# Fitting a nanobody to a clostridial Spo0A homolog

The surface this nanobody covers is a largely helical face of the stage 0 sporulation protein A (Spo0A) homolog from Clostridia. Leucine, valine and alanine side chains lie there alongside polar and charged ones. All structures and binding changes described here are computational predictions, not laboratory observations.

Target sequence: MRIILADDQSEVRSALKVLLEQQSGLNIVGEAAELSNLLIQAKENSPDVVLLDWELGNLRVSDIIPILRLISPGLKIIALSGRPEASKNALAAGADAFVSKGDQPEKLLEAIREITK

Starting nanobody: QVQLQESGGGLVQAGGSLRLSCAASGNISSFWSMGWYRQAPGKERELVASINIFGIINYADSVKGRFTISRDNAKNTVYLQMNSLKPEDTAVYYCAAEAIPSENSDGLYLSIVNYWGQGTQVTVSS

Folding the sequences together gives this model.
Amino acid sequence: MRIILADDQSEVRSALKVLLEQQSGLNIVGEAAELSNLLIQAKENSPDVVLLDWELGNLRVSDIIPILRLISPGLKIIALSGRPEASKNALAAGADAFVSKGDQPEKLLEAIREITK
Amino acid sequence: QVQLQESGGGLVQAGGSLRLSCAASGNISSFWSMGWYRQAPGKERELVASINIFGIINYADSVKGRFTISRDNAKNTVYLQMNSLKPEDTAVYYCAAEAIPSENSDGLYLSIVNYWGQGTQVTVSS
Repeated sequence: MRIILADDQSEVRSALKVLLEQQSGLNIVGEAAELSNLLIQAKENSPDVVLLDWELGNLRVSDIIPILRLISPGLKIIALSGRPEASKNALAAGADAFVSKGDQPEKLLEAIREITK
Repeated sequence: QVQLQESGGGLVQAGGSLRLSCAASGNISSFWSMGWYRQAPGKERELVASINIFGIINYADSVKGRFTISRDNAKNTVYLQMNSLKPEDTAVYYCAAEAIPSENSDGLYLSIVNYWGQGTQVTVSS
């Protein structure tokens, strides 16, 4: 499974990369700190999943989801937010799943496993 | 293997301050969260404060507004600034970390592993 990490904090991306690459069959193939670079990474790296920080950058993340699907039609989008109420907006915008940043790590791993079924 | 080393405990007067540090060593880049628990004599160990990889912080109600958790990822260290200390804050304070270890032998979902420090005594005199 080929994963892009989209979060503006380099420390968060580095920690997620280490944690996720300890899971068999997961590869971090790209990282993006802003939405424009996310589009480039999605086009160039043939990802299966993007872990998308819902508060990424100054652009509305919801506007990027239709563009991501055009660039990478099979791409699954997991939205992450520290605001649990963002779930409704993320799913309505077309995210395939939502994970709260305050939840246990099992929720993130479960979402990744379920998204590819 | 992971090792957690606490420092900064001691004896302090009520109303005083202490700063606890917890340095992590070993294979530490896989932590989901780090934090502080405490255990007073005859009581159960309780969460004091935690911070996860996203920077989400939780405090016990009894310490909100008085204690502050922070993290220095470059030093793999978590801190607990304890202000306005009360005699009821007297306890052994333990650093703890949640990690996601490598896959188990079956290659299935991994159990969350908790690592604990040795503890540091904090005593607040009236």

Numbering runs sequentially along each chain, without an antibody scheme. The binding loops are called CDR1, CDR2 and CDR3.

At the start, Trp32 in CDR1 rests on target Leu19, Gln104, Pro105 and Leu108. In CDR2, Ile53 covers target Ala15, Leu16 and Leu19, Phe54 meets target Val12, Leu16, Leu80 and Lys101, and Asn52 hydrogen-bonds to that lysine's backbone. In CDR3, Ile100 lies against target Leu19 and Leu109, and Ile112 against target Pro105 and Glu106.

Each step makes replacements in the best design so far and is judged against it.

## Step 1

Is predicted binding up, down or flat after Glu98→Ser/Glu103→Gly?

Result: Far down. Binder Glu98 only grazes target Gln104, and binder Glu103 has no stable partner, yet the variant cannot be placed reliably on the target. The old contacts do not explain the loss.

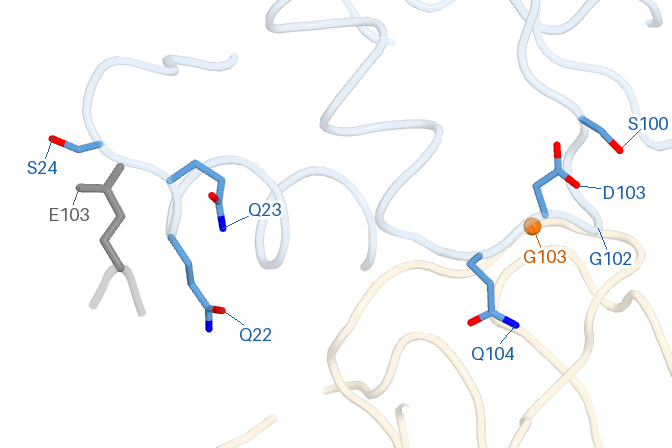
Glu103→Gly is overlaid on the earlier pose near target Gln22, Gln23 and Gln104, with the old side chain gray, the new one orange and target residues blue. Dashes in these pictures mark polar contacts in a single prediction; the text goes by what most predictions agree on, which may be fewer bonds.

## Step 2

Does Asn27→Ser/Asn52→Tyr raise, lower or preserve modelled binding?

Result: It lowers it sharply, and no dependable pose emerges. Binder Asn27 makes no lasting contact, whereas Asn52 bonds to the backbone of target Lys101. A bulky tyrosine may be unable to reproduce that short polar link.

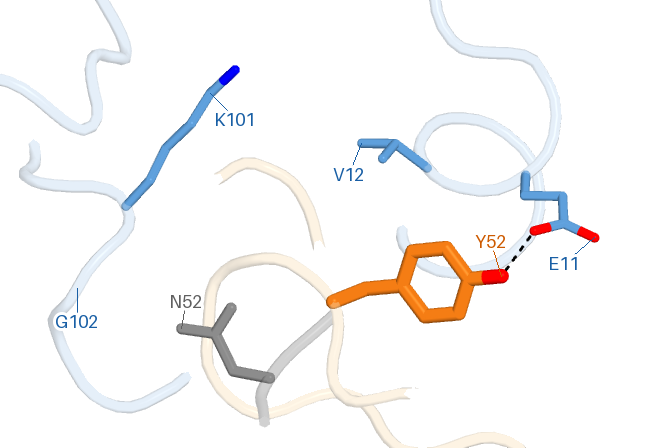
Asn52→Tyr is shown with target Glu11, Val12, Lys101 and Gly102.

## Step 3

Would Ser30→Thr/Ile53→Tyr be expected to mature affinity?

Result: No, predicted affinity erodes badly, and the pose becomes uncertain. Binder Ser30 only skims the surface, but Ile53 fits against target Ala15, Leu16 and Leu19. Tyrosine may be too large for that nonpolar spot.

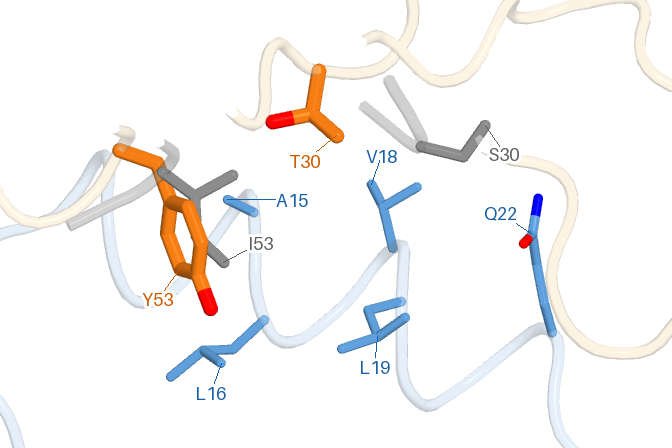
Ile53→Tyr and Ser30→Thr appear beside target Ala15, Leu16, Leu19 and Gln22.

## Step 4

Up, down or flat: where does computed binding go after Phe31→Leu/Tyr109→Val?

Result: Up, and both replacements are carried forward. Binder position 31 brushes target Leu19 before and after, while binder position 109 trades a faint contact with target Leu109 for one with Arg113. Binder Trp32 leaves target Gln104. Smaller side chains may help the loops settle, but the contacts offer no clear explanation.

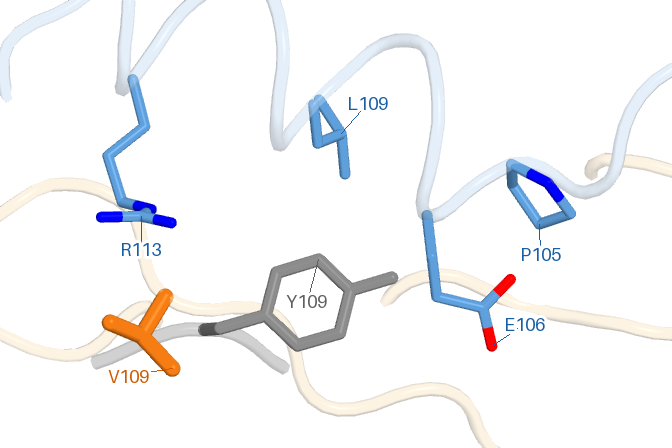
Tyr109→Val is shown with target Pro105, Glu106, Leu109 and Arg113.

## Step 5

Is Ser29→Tyr/Phe54→Thr predicted to raise, lower or preserve binding?

Result: It lowers predicted binding greatly, leaving no credible pose. In the best design so far, Ser29 touches target Val18 and hydrogen-bonds to target Gln22, while Phe54 sits against target Val12, Leu16 and Lys101. Threonine probably cannot fill the ring's space, and tyrosine may crowd the serine's site.

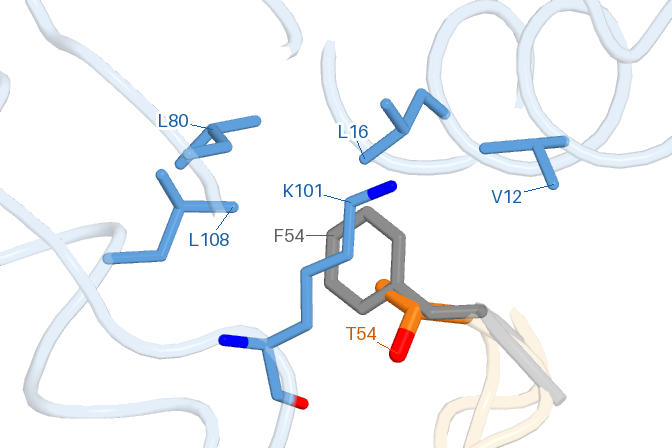
Phe54→Thr is overlaid on the earlier pose among target Val12, Leu16, Leu80 and Lys101.

## Step 6

Would Ser29→Phe/Ile53→Val count as affinity-maturing in the model?

Result: No, modelled affinity falls steeply, with no reliable placement. Phenylalanine lacks the hydroxyl that binder Ser29 can offer target Gln22, and valine has less reach than isoleucine toward target Ala15 and Leu16. Either could contribute.

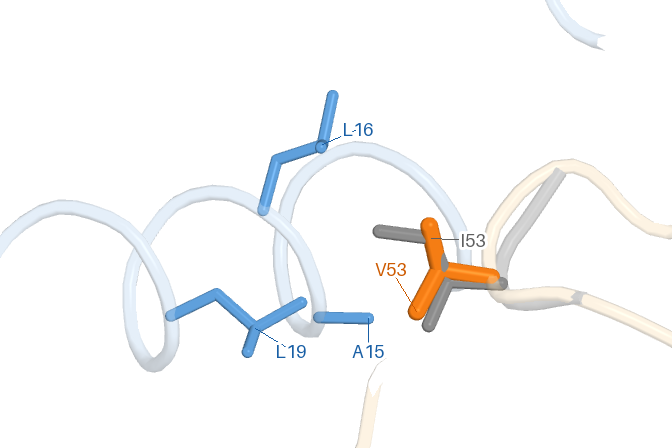
Ile53→Val is shown against target Ala15, Leu16 and Leu19.

## Step 7

Is computed binding up, down or flat after Glu98→Ile/Asn104→Thr/Leu108→Tyr?

Result: Far down. Binder Leu108 nestles among target Leu26, Ile112 and Arg113, but tyrosine keeps only the arginine. Binder position 104 also loses its light touch on target Ser24. New contacts, including binder Ile98 on target Pro105 and a hydrogen bond from binder Glu103 to target Ser24, apparently cannot offset the lost nonpolar packing.

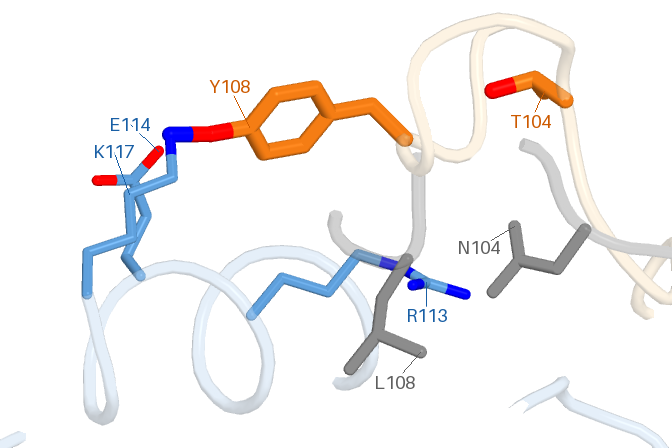
Leu108→Tyr and Asn104→Thr appear near target Arg113, Glu114 and Lys117, with the old binder overlaid on the new pose.

## Step 8

Does Leu31→Trp/Ile53→Thr/Leu108→Phe raise, lower or preserve predicted binding?

Result: It lowers it severely. The pose shifts, and neither new aromatic residue finds a steady partner. The more polar Thr53 keeps target Ala15 but loses Leu16. Binder Trp32 leaves target Leu108, and binder Ile100 leaves target Pro105 and Leu109, suggesting a broad loosening of the hydrophobic interface.

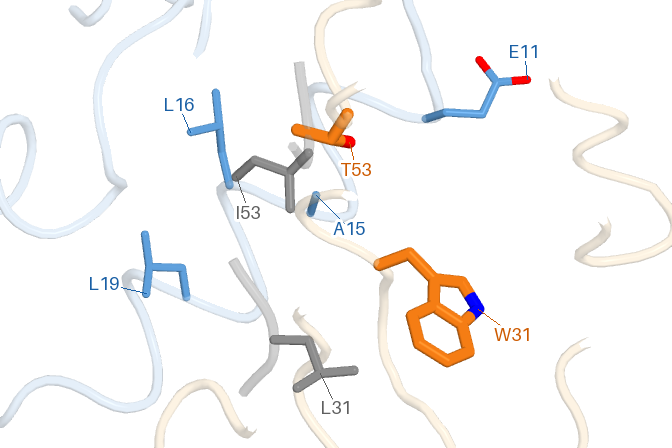
Ile53→Thr and Leu31→Trp are shown with target Glu11, Ala15, Leu16 and Leu19.

## Step 9

Would Trp32→Asn/Ile100→Leu be predicted to mature affinity?

Result: No, predicted affinity erodes. Both positions keep target Pro105, but between them they give up target Leu19, Leu108 and Leu109. In the shifted pose, binder Pro101 gains packing but loses its backbone hydrogen bond to target Gln23, and binder Ile53 leaves target Leu16. Poorer coverage of the leucines is a plausible cause.

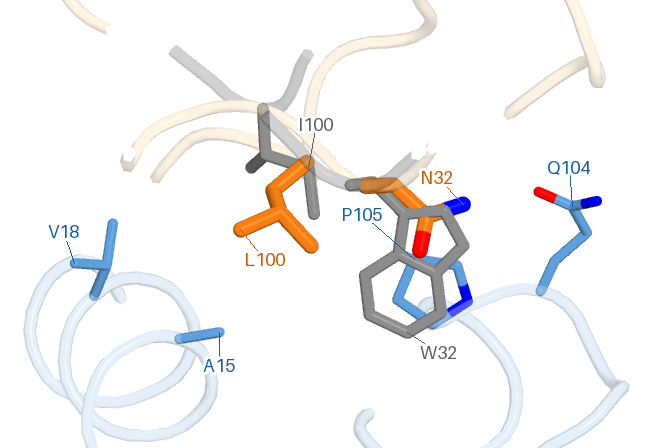
Ile100→Leu and Trp32→Asn appear near target Ala15, Val18, Gln104 and Pro105, with the old binder overlaid on the new pose.

## Step 10

Up, down or flat: how does modelled binding move after Phe54→Glu/Ile100→Ser/Glu103→Arg?

Result: Far down, with no trustworthy pose. Binder Phe54 covers target Val12 and Leu16, and binder Ile100 covers target Leu19, Pro105 and Leu109. Charged or polar side chains probably suit these oily patches poorly, because burying them means stripping away water. The arginine's effect cannot be separated out.

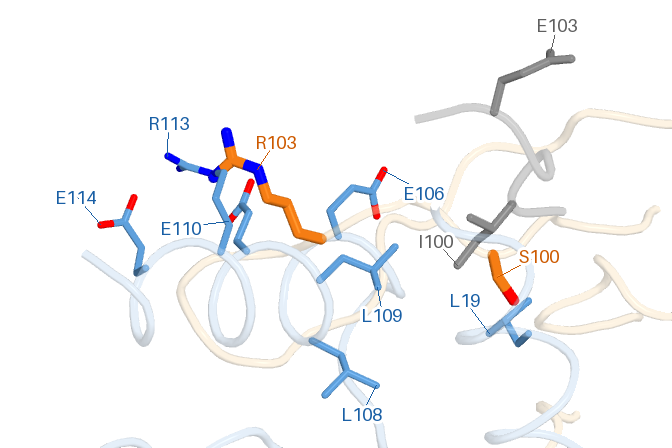
Ile100→Ser and Glu103→Arg are overlaid on the earlier pose near target Leu19, Glu106, Leu109 and Arg113.

## Step 11

Does Glu103→Trp/Ile112→Ser raise, lower or preserve computed binding?

Result: It raises it, and both replacements are kept. Where binder Glu103 merely brushes target Gln22 and Gln23, tryptophan spreads across target Gln23, Leu26, Ile112 and Arg113. Binder Ser112 exchanges the isoleucine's packing for backbone and side-chain hydrogen bonds to target Glu106. A broad ring suits a partly nonpolar patch and a hydroxyl suits a carboxylate, so both may help. Binder Glu98 now lies on target Pro105, close to the like charge of target Glu106.

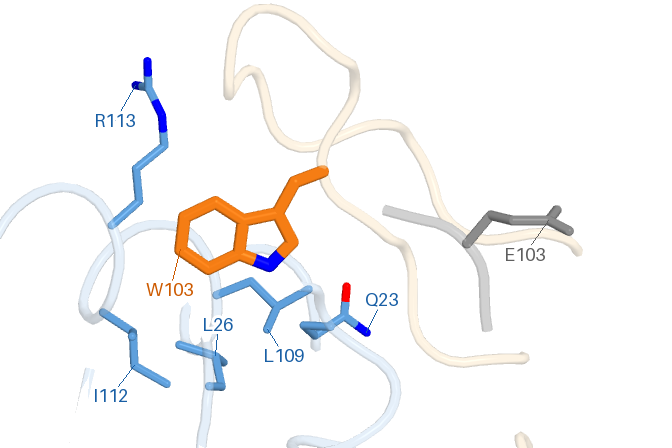
Glu103→Trp appears with target Gln23, Leu26, Leu109, Ile112 and Arg113, with the old binder overlaid on the new pose.

## Step 12

Would Ser29→Val/Trp32→Gly/Gly107→Asn be expected to mature affinity?

Result: No, expected affinity drops heavily, and the pose is unresolved. Glycine removes the ring that binder Trp32 lays on target Pro105 and Leu108. Replacing flexible binder Gly107 may also disturb its backbone hydrogen bond to target Arg113.

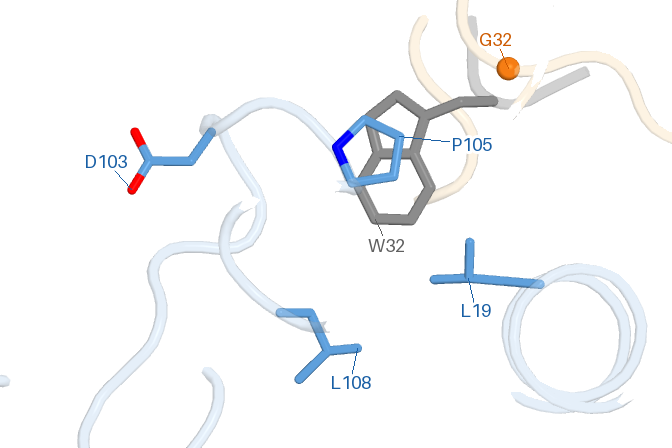
Trp32→Gly is shown with target Leu19, Asp103, Pro105 and Leu108.

## Step 13

Is predicted binding up, down or flat after Ile57→Arg/Ser102→Lys/Asn104→Asp?

Result: Up, and all three are carried forward. Binder Lys102 lies against target Gln23, which the shorter serine hardly reaches. Binder positions 57 and 104 have no stable target contact before or after. The added packing may help, but this step does not isolate it.

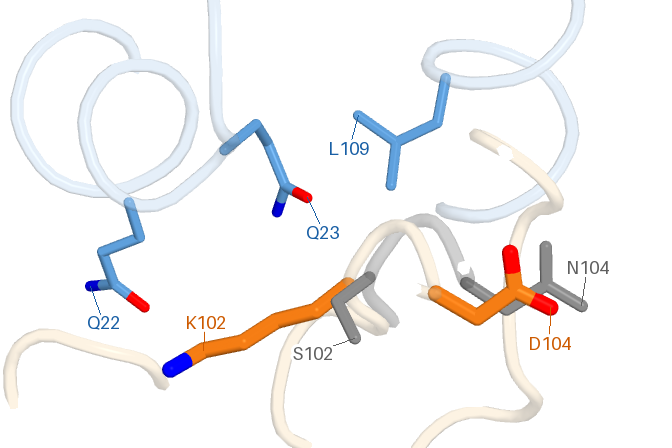
Ser102→Lys and Asn104→Asp appear near target Gln22, Gln23 and Leu109.

## Step 14

Does Glu98→Arg/Leu108→His raise, lower or preserve modelled binding?

Result: It lowers it. Binder Arg98 turns a like-charge pairing with target Glu106 into a salt bridge and hydrogen-bonds to target Gln104. However, binder Trp32 loses target Leu108, binder Ile53 loses target Leu16 and Leu19, and the histidine has no steady contact. These losses seem to outweigh both the polar gains and some new packing elsewhere.

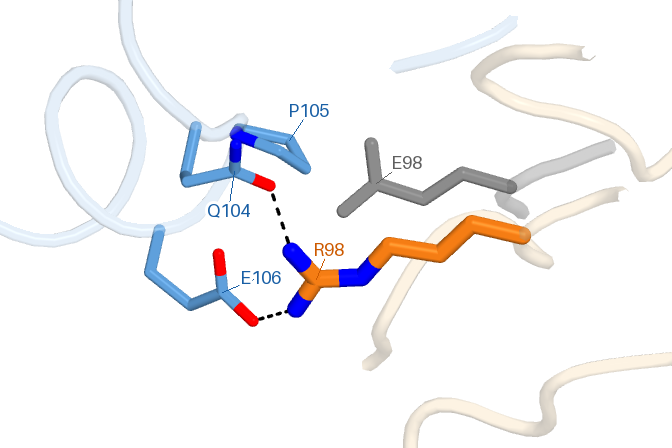
Glu98→Arg is shown with target Gln104, Pro105 and Glu106.

## Step 15

Would Gly55→Ile/Glu98→Arg count as affinity-maturing in the model?

Result: No, modelled affinity erodes greatly. Binder Arg98 again pairs with target Glu106, while Ile55, like the glycine, finds no lasting partner. Binder Trp32 and Ile53 lose the same leucines as in step 14. The arginine may pull the interface out of register, although it is never tested alone.

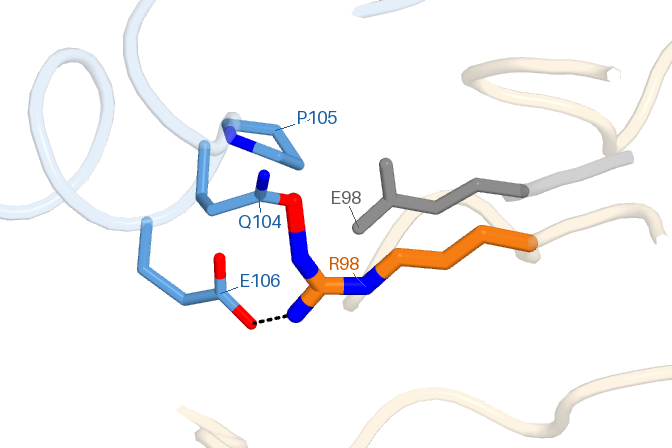
Glu98→Arg appears in this variant beside target Gln104, Pro105 and Glu106.

## Step 16

Up, down or flat: where is computed binding after Ser29→Val/Ser30→Leu?

Result: Far down. Both binder serines sit lightly near target Leu19 and Gln22. The new leucine presses on target Val18, which the valine only grazes. Binder Trp32 trades target Leu108 for Leu19, and binder Ile53 loses target Leu16 and Leu19. Extra bulk at the edge may displace the central packing.

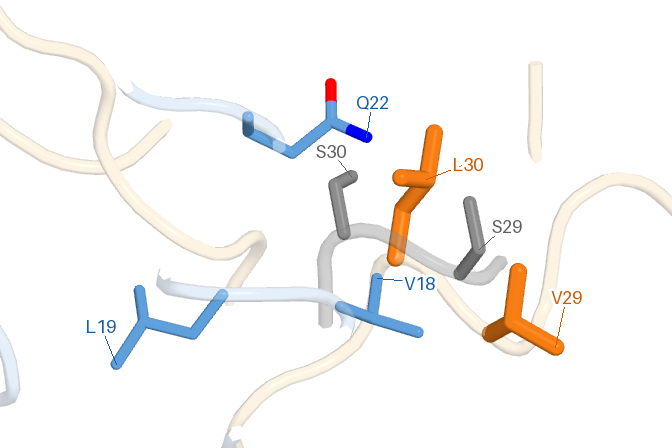
Ser30→Leu and Ser29→Val are shown with target Val18, Leu19 and Gln22.

## Step 17

Does Ile53→Val/Gly55→Ile/Ser111→Thr raise, lower or preserve predicted binding?

Result: It roughly preserves it, and the replacements are not kept. Binder Val53 holds target Ala15 and Leu19 but misses Leu16, while binder Ile55 gains target Val12. Binder Ile56 leaves target Gly102, and the threonine makes no steady contact. Gains and losses may cancel. Valine is thus tolerated here, which casts suspicion on Ser29→Phe in step 6.

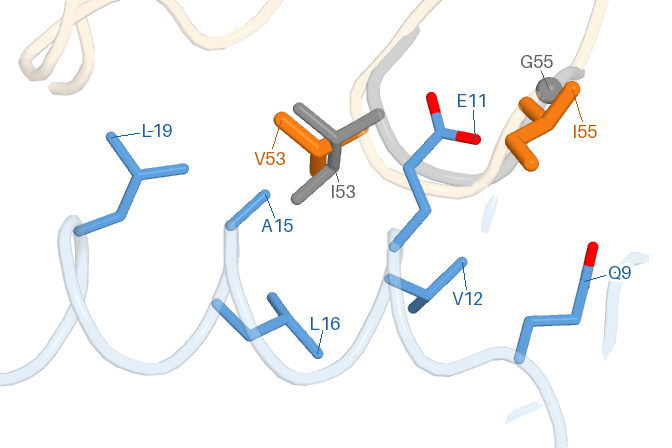
Ile53→Val and Gly55→Ile appear with target Val12, Ala15, Leu16 and Leu19.

## Step 18

Would Gly55→Ile/Pro101→Leu be predicted to mature affinity?

Result: No, predicted affinity declines. Binder Pro101 rests on target Pro105, Glu106 and Leu109, and its backbone bonds to target Gln23. Leucine keeps none of this, and binder Trp103 also loses its backbone bond to that glutamine. Binder Ile55 reaches target Val12 as in step 17, so the likelier cause is losing a rigid proline that shapes CDR3.

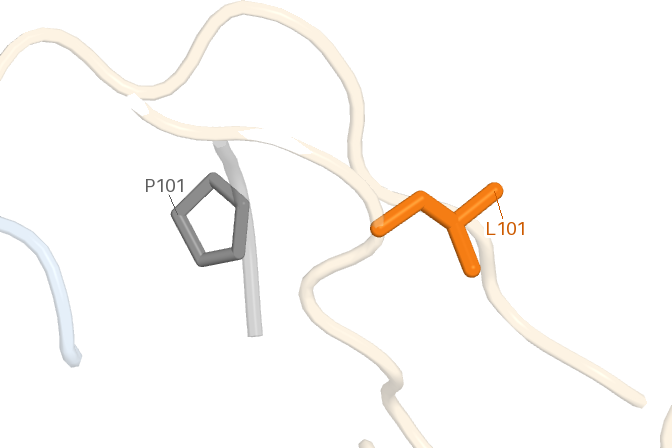
Pro101→Leu is shown with the old binder overlaid on the new pose and no target residue near enough to draw.

## What this target asks of a binder

The best design overall comes from step 13 and is predicted to bind far better than the start. It carries Phe31→Leu/Tyr109→Val, Glu103→Trp/Ile112→Ser and Ile57→Arg/Ser102→Lys/Asn104→Asp.

Final nanobody: QVQLQESGGGLVQAGGSLRLSCAASGNISSLWSMGWYRQAPGKERELVASINIFGIRNYADSVKGRFTISRDNAKNTVYLQMNSLKPEDTAVYYCAAEAIPKWDSDGLVLSSVNYWGQGTQVTVSS

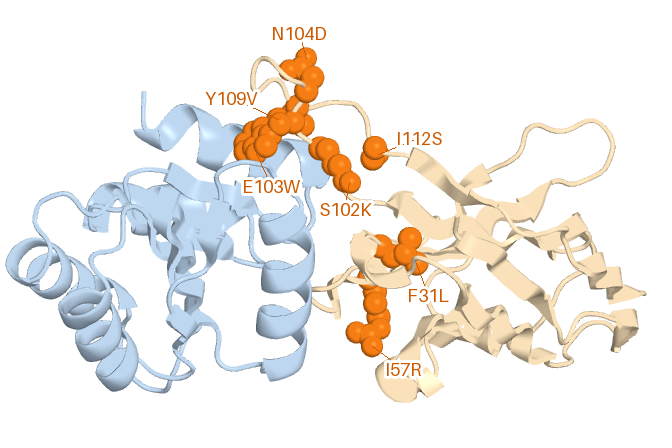
The final complex shows the target in pale blue and the binder in pale orange, with side chains that differ from the start as orange spheres.

The predictions favor a closely fitted hydrophobic center. The binder's aromatic Trp32 and Phe54 and aliphatic Ile53 and Ile100 together cover target Leu16, Leu19, Pro105, Leu108 and Leu109. Beside them, short polar side chains supply hydrogen bonds, from binder Asn52 to the backbone of target Lys101 and from binder Asn73 to target Glu11.

In CDR3, they favor a rigid Pro101, a broad Trp103 over target Gln23, Leu26, Leu109 and Arg113, and a small hydrogen-bonding Ser112 facing target Glu106. Because replacements always come in groups, these individual preferences remain inferences.

The predictions disfavor designs that put polar or tiny residues in the hydrophobic center, add bulk at binder positions 29, 30, 52 or 53, or place a ring at binder position 108. Even a new salt bridge appears to be a poor trade when it comes with lost packing on the target's leucines.